# Minibinder design against a Ceratobasidium MAP kinase kinase kinase

The target is a mitogen activated protein kinase kinase kinase from Ceratobasidium sp. AG-Ba, possibly just one domain of it.

Target sequence: MLPPQASSHCVTIIAVTHDREIYNLIDISGQTDAKAIRKRILTELHIPEDLRPYFEIYRTELGGSTIGDALDDDGLLIDCQHFGDDRGSLKFLAQRVNTPTDTPSTLQ

Starting binder: EPPYLRFEATSNYDPATRVREVRLVLEYKDGDQLINRTVRFRIPVEEDESRTVYLPLSDDLSGELTWDGGEVTFSSENATSRRVFELR

Every structure and binding outcome described here is a computational prediction, not a measurement.

## Round 1: V22L+T52S

V22L+T52S gives a better predicted binder and is carried forward. On binder strand 4, Thr52 rests against target Arg87, whereas the smaller Ser52 only grazes Arg87 and Asp86. Position 22, on strand 2, makes no lasting target contact either way. The contacts do not explain the gain.

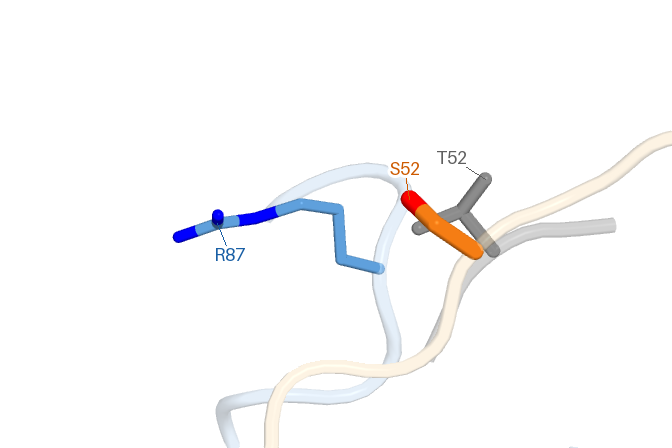
T52S beside target Arg87, with the old side chain gray, the new one orange and the target's residues blue. These views use one predicted model apiece and draw its polar contacts as dashes; only those that persist from model to model count as bonds in the text.

## Round 2: R40V+F41H

R40V+F41H is inferior by the score to the best design so far. On binder strand 3, Val40 keeps the backbone hydrogen bonds to target Glu21 and Tyr23 and the contact with Ile22. Phe41 lies against target Tyr23 and Leu62, but the more polar His41 holds only Tyr23, a plausible source of the loss.

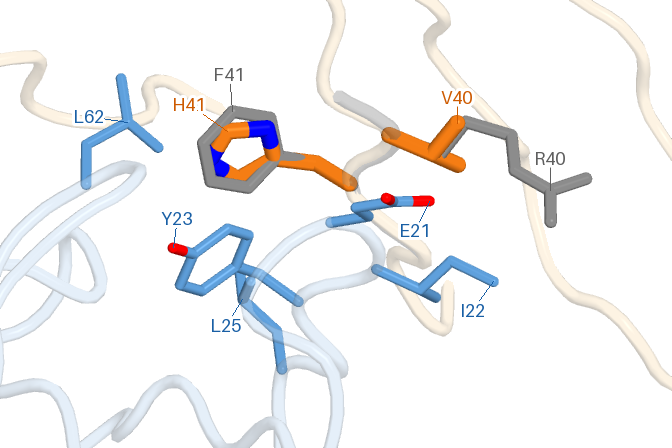
R40V+F41H with target Glu21, Ile22, Tyr23, Leu25 and Leu62.

## Round 3: R51E+E64R

The predicted effect of R51E+E64R is strongly negative. On binder strand 5, Glu64's salt bridge to target Arg87 gives way to neighboring positive charges, although binder Glu77 picks up a bridge. Glu51 loses Arg51's light contact with target Ile13 and Asp86. Binder Tyr54 also loses its backbone bond to Arg87, and Leu55 leaves target Leu62.

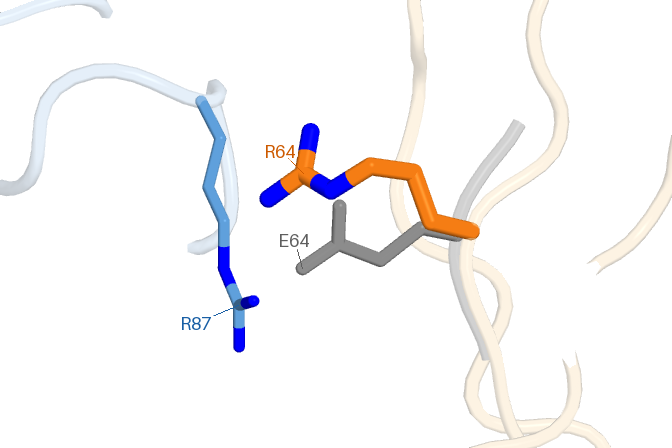
E64R next to target Arg87.

## Round 4: R51E+L57M

R51E+L57M makes a much poorer predicted binder. Met57 brushes target Leu62, as leucine does, and also Lys91. Glu51 again loses touch with the target, the same Tyr54 and Leu55 contacts vanish, and binder Glu64 stops leaning on target Arg87. The repetition suggests that an acid near target Asp86 unsettles strand 4.

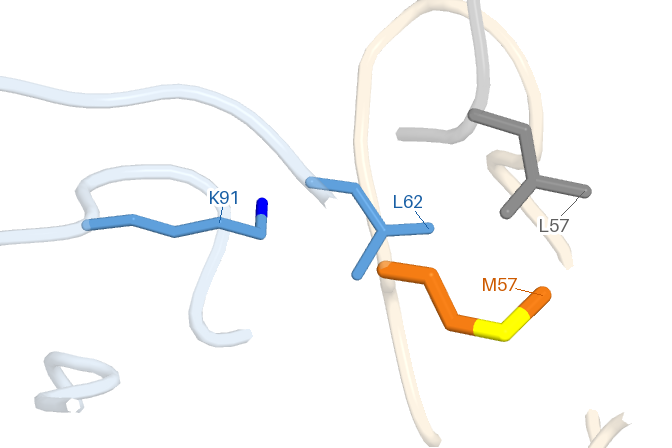
L57M with target Leu62 and Lys91, the old binder laid onto the new pose.

## Round 5: I43H+L55Y

By the score, I43H+L55Y is far inferior. Binder His43 still meets target Leu25 and Tyr55 still meets Leu62, but binder Pro44 comes off Leu25. Both mutations put polar rings against leucines, which probably prefer the original aliphatic partners.

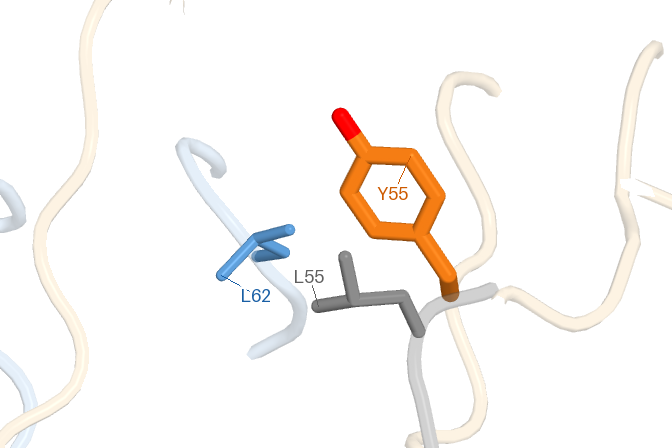
L55Y against target Leu62.

## Round 6: V53Y+L55W

V53Y+L55W has a large negative predicted effect. Binder Val53 only skims target Leu25 and Arg87, while Tyr53 presses on Arg87 and Gly88, and Trp55 stays on Leu62. However, binder Tyr54 loses its hold on Arg87, and Arg42 its hydrogen bond to target Asn24. The bulky rings may push the strands out of place.

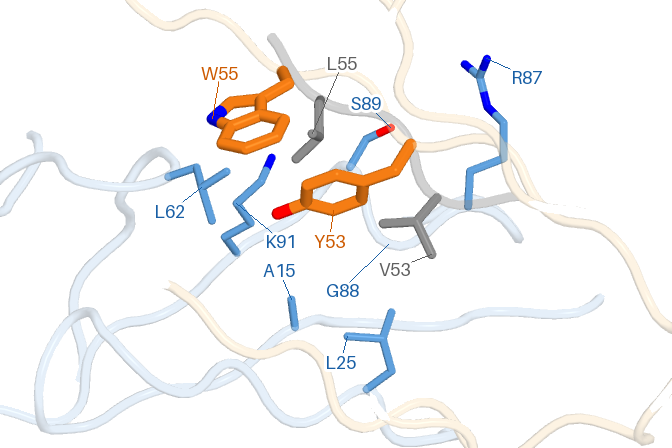
V53Y+L55W among target Ala15, Leu25, Leu62, Arg87, Gly88, Ser89 and Lys91.

## Round 7: R42K+E64L

With R42K+E64L, the design is a poorer predicted binder. Lys42 keeps Arg42's backbone pairing with target Tyr23 and Leu25 and its packing against Ile22 and Asn24, but not the hydrogen bond to Asn24. Leu64 touches target Arg87 but cannot form a salt bridge. Binder Arg37 also loses its bond to the target's Gly63 backbone.

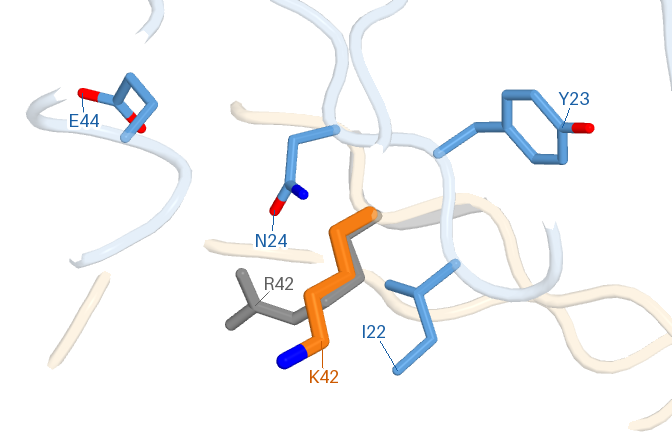
R42K with target Ile22, Tyr23, Asn24 and Glu44.

## Round 8: R37T+F41V

R37T+F41V is inferior by the score. Binder Arg37 reaches the backbone of target Gly63, while the short Thr37 makes no stable contact. Val41 merely brushes target Tyr23 and Leu25, giving up phenylalanine's packing against Tyr23 and Leu62. Both positions seem to need reach, though their effects cannot be separated here.

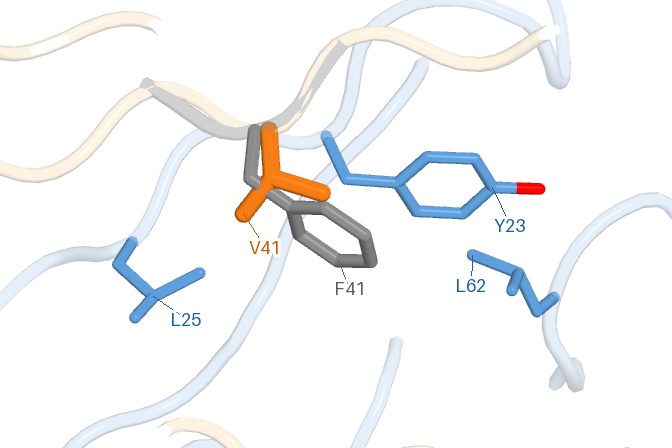
F41V near target Tyr23, Leu25 and Leu62.

## Round 9: R42K+V53N

The predicted effect of R42K+V53N is sharply negative. Lys42 again lacks the hydrogen bond to target Asn24. Asn53 trades valine's faint contact with target Leu25 for faint ones with Gly88, Ser89 and Lys91, and binder Tyr54 detaches from Arg87. Asparagine favors strands less than valine does, which may loosen this edge.

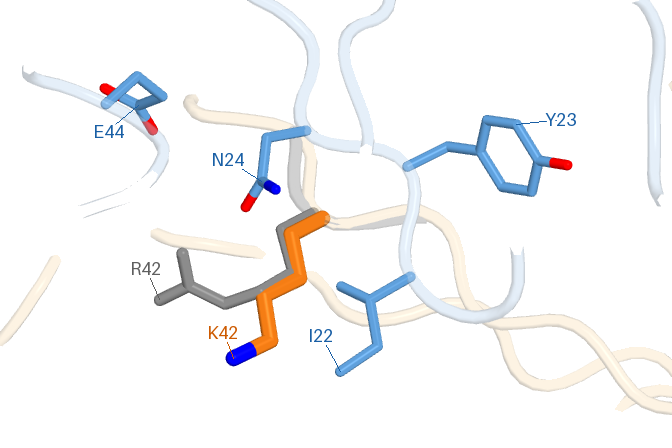
R42K beside target Ile22, Tyr23, Asn24 and Glu44.

## Round 10: Y28K+Y54F

Y28K+Y54F yields a far poorer predicted binder. Phe54 keeps the backbone bond and packing with target Arg87 but loses Ser89, and binder Leu55 slips off target Leu62. Position 28, on strand 2, has no lasting target contact in either form, so any harm from lysine may come through the binder's own fold.

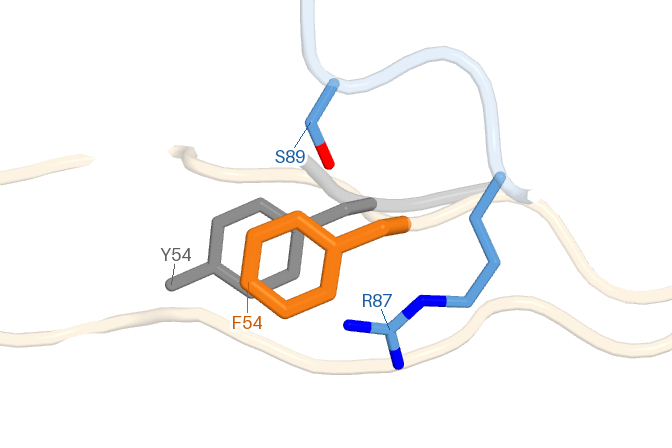
Y54F with target Arg87 and Ser89.

## Round 11: Y54F+L57F

Y54F+L57F proves inferior by the score. Phe57 sits more firmly on target Leu62 than Leu57 does. Phe54 keeps its backbone bond to target Arg87 and adds a hydrogen bond involving backbone with Lys91, but now rests on Ser89 alone. In both Y54F variants, phenylalanine covers less of this loop than tyrosine, which may contribute.

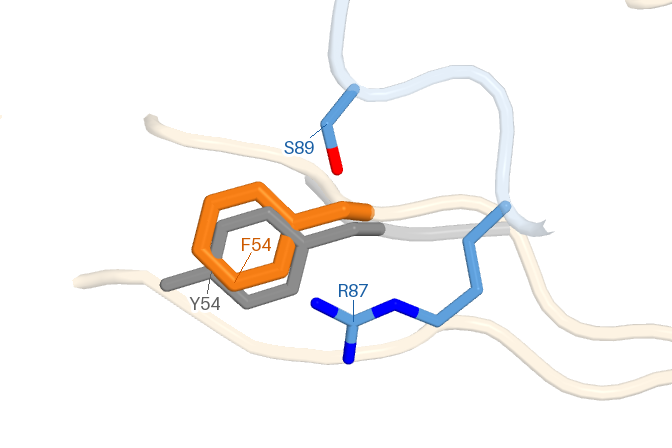
Y54F alongside target Arg87 and Ser89.

## Round 12: V39H+R42Y

V39H+R42Y is a much poorer predicted binder. The complex cannot be modelled reliably, so the new contacts are unknown. The mutations remove binder Val39's nonpolar contact with target Tyr23 and Leu62 and replace Arg42, the partner of target Asn24; either could disturb strand 3.

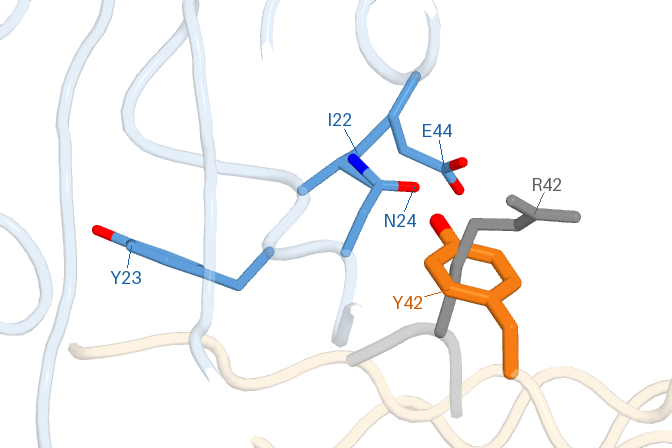
R42Y with target Ile22, Tyr23, Asn24 and Glu44, the variant laid onto the earlier design's pose.

## Round 13: R42K+E64R

For R42K+E64R, the predicted effect is negative. Lys42 once more misses the hydrogen bond to target Asn24, and Arg64 replaces the salt bridge to target Arg87 with a like charge. The drop is smaller than with R51E+E64R, further suggesting that R51E is costly.

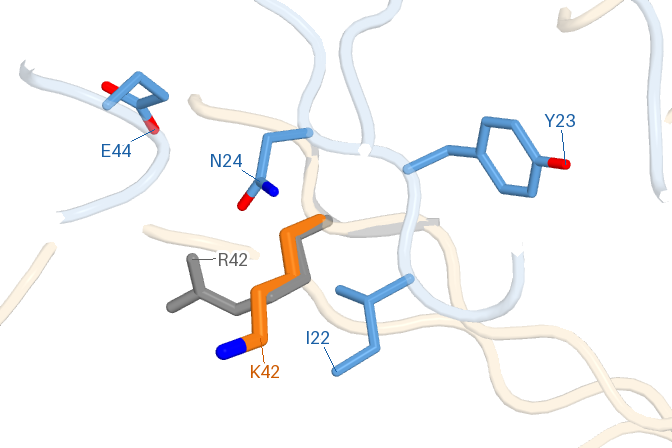
R42K near target Ile22, Tyr23, Asn24 and Glu44.

## Round 14: V53L+L57I

V53L+L57I is about level by the score and is not kept. The longer Leu53 settles against target Leu25, while Ile57 loses the light touch on Leu62 and binder Glu64 no longer lies against target Arg87. Small gains and losses may cancel.

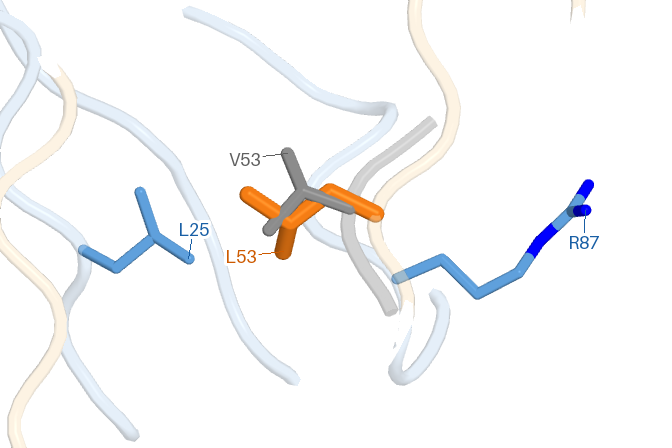
V53L with target Leu25 and Arg87.

## Round 15: L26Q+F41L

L26Q+F41L is far inferior by the score. Leu41 holds target Tyr23 but not Leu62. Gln26, on strand 2, loses leucine's slight contact with Leu62, and binder Leu55 leaves it too. Binder Arg37 shifts its backbone partner from target Gly63 to Leu62. The nonpolar cluster around Leu62 appears to come apart.

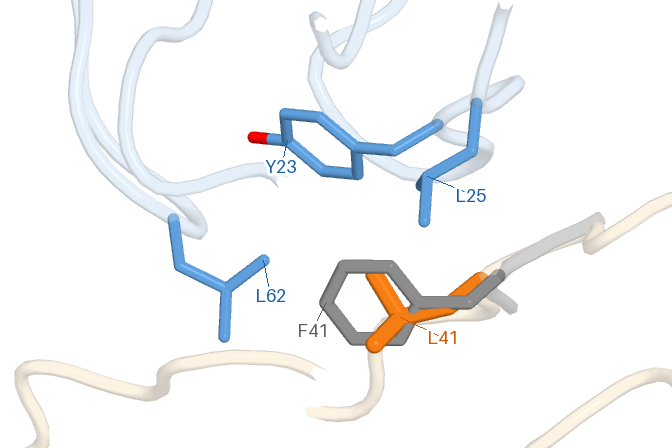
F41L with target Tyr23, Leu25 and Leu62.

## Round 16: P44L+S52L

P44L+S52L has a strongly negative predicted effect. Binder Pro44 rests on target Leu25, whereas Leu44 makes no lasting contact, and Leu52 only skims target Arg87 and Gly88. Proline's rigidity may be what holds the end of strand 3 against the target.

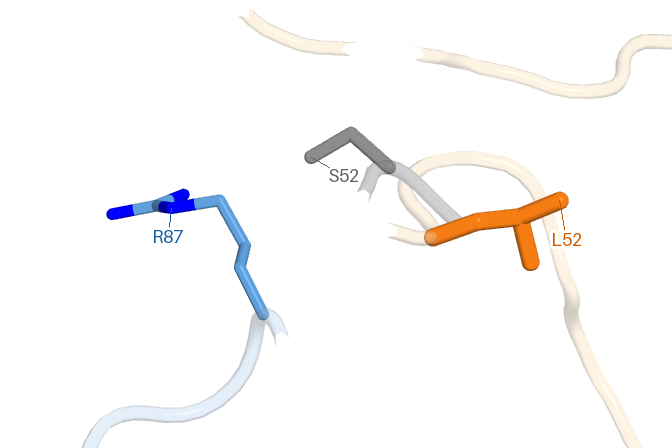
S52L beside target Arg87.

## Round 17: P56H+R88Q

P56H+R88Q is superior by the score and becomes the best design so far. Binder Pro56 only grazes target Glu61 and Lys91, whereas His56 lies against Glu61 and forms a backbone hydrogen bond with Gly63. Unlike proline, histidine has a backbone NH to donate, which may explain this.

Binder Arg37 moves from target Gly63 to the backbones of Arg20 and Leu62, and Tyr54 gains a hydrogen bond involving backbone with target Lys91. Binder position 88, in a loop, stays clear of the target. P56H is the likelier cause of the gain, but is not tested alone.

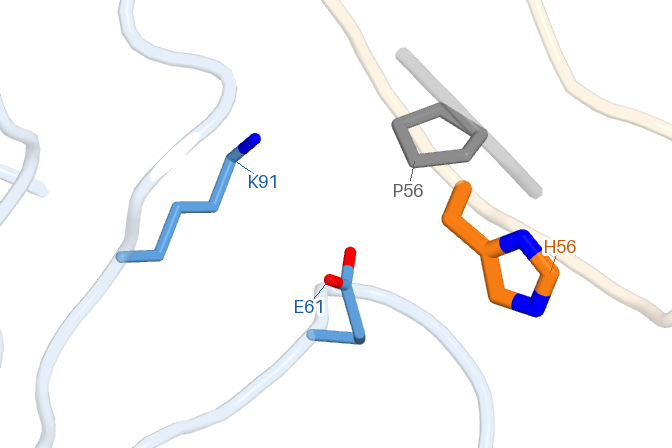
P56H with target Glu61 and Lys91.

## Round 18: F41M+L57E

F41M+L57E makes a far poorer predicted binder than the best design so far. Met41 only brushes target Tyr23 and Leu25, and the charged Glu57 loses leucine's close contact with Leu62. Binder Arg37 and His56 lose their new hydrogen bonds, suggesting that these depend on the nonpolar packing around Leu62.

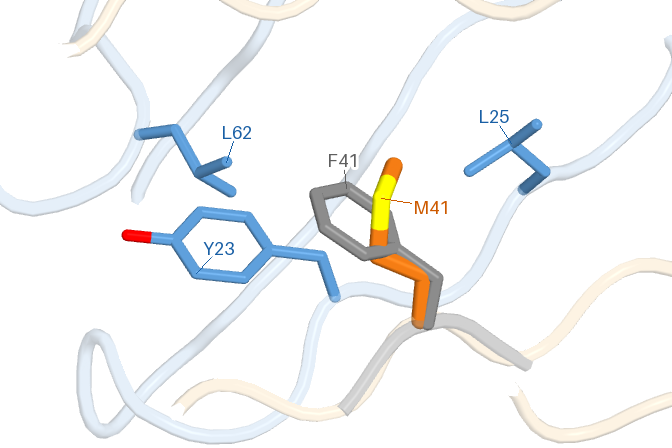
F41M near target Tyr23, Leu25 and Leu62.

## The resulting design

The best design overall comes from round 17 and carries V22L+T52S+P56H+R88Q. It is a far better predicted binder than the start, and its interface is modelled with confidence.

Final binder: EPPYLRFEATSNYDPATRVRELRLVLEYKDGDQLINRTVRFRIPVEEDESRSVYLHLSDDLSGELTWDGGEVTFSSENATSRRVFELQ

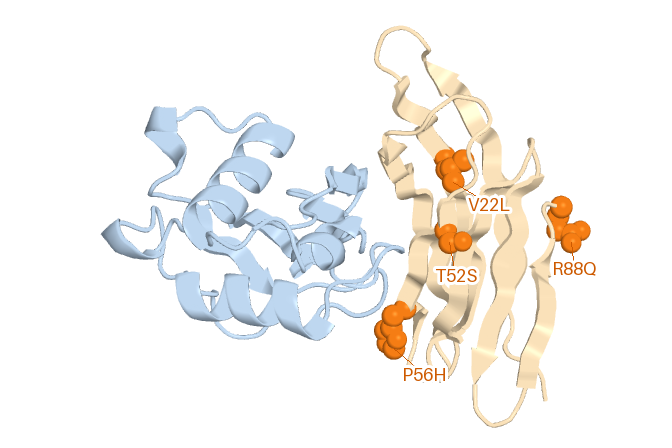
The whole final complex, with the target pale blue, the binder pale orange and the side chains that differ from the start as orange spheres.

## What this target wants from a binder

The predictions favor a binder that pairs backbone to backbone along two strands: positions 40 and 42 with target Glu21, Tyr23 and Leu25, and positions 54 and 56 with target Arg87 and Gly63. Histidine at 56 appears to serve this better than proline.

Target Tyr23, Leu25 and Leu62 call for nonpolar partners: binder Val39, Phe41, Ile43, Pro44, Leu55 and Leu57. Phe41 spans Tyr23 and Leu62, which histidine, valine, leucine and methionine all fail to do. The favored polar side chains are binder Arg42 for target Asn24, Glu64 for Arg87, Tyr54 for Arg87 and Ser89, and the long Arg37 for nearby backbone.

Mutations all come in pairs, so these preferences are inferences. The predictions argue against an acid at binder position 51, a positive charge facing target Arg87, bulky rings at binder positions 53 and 55, and polar or charged groups against the target's leucines.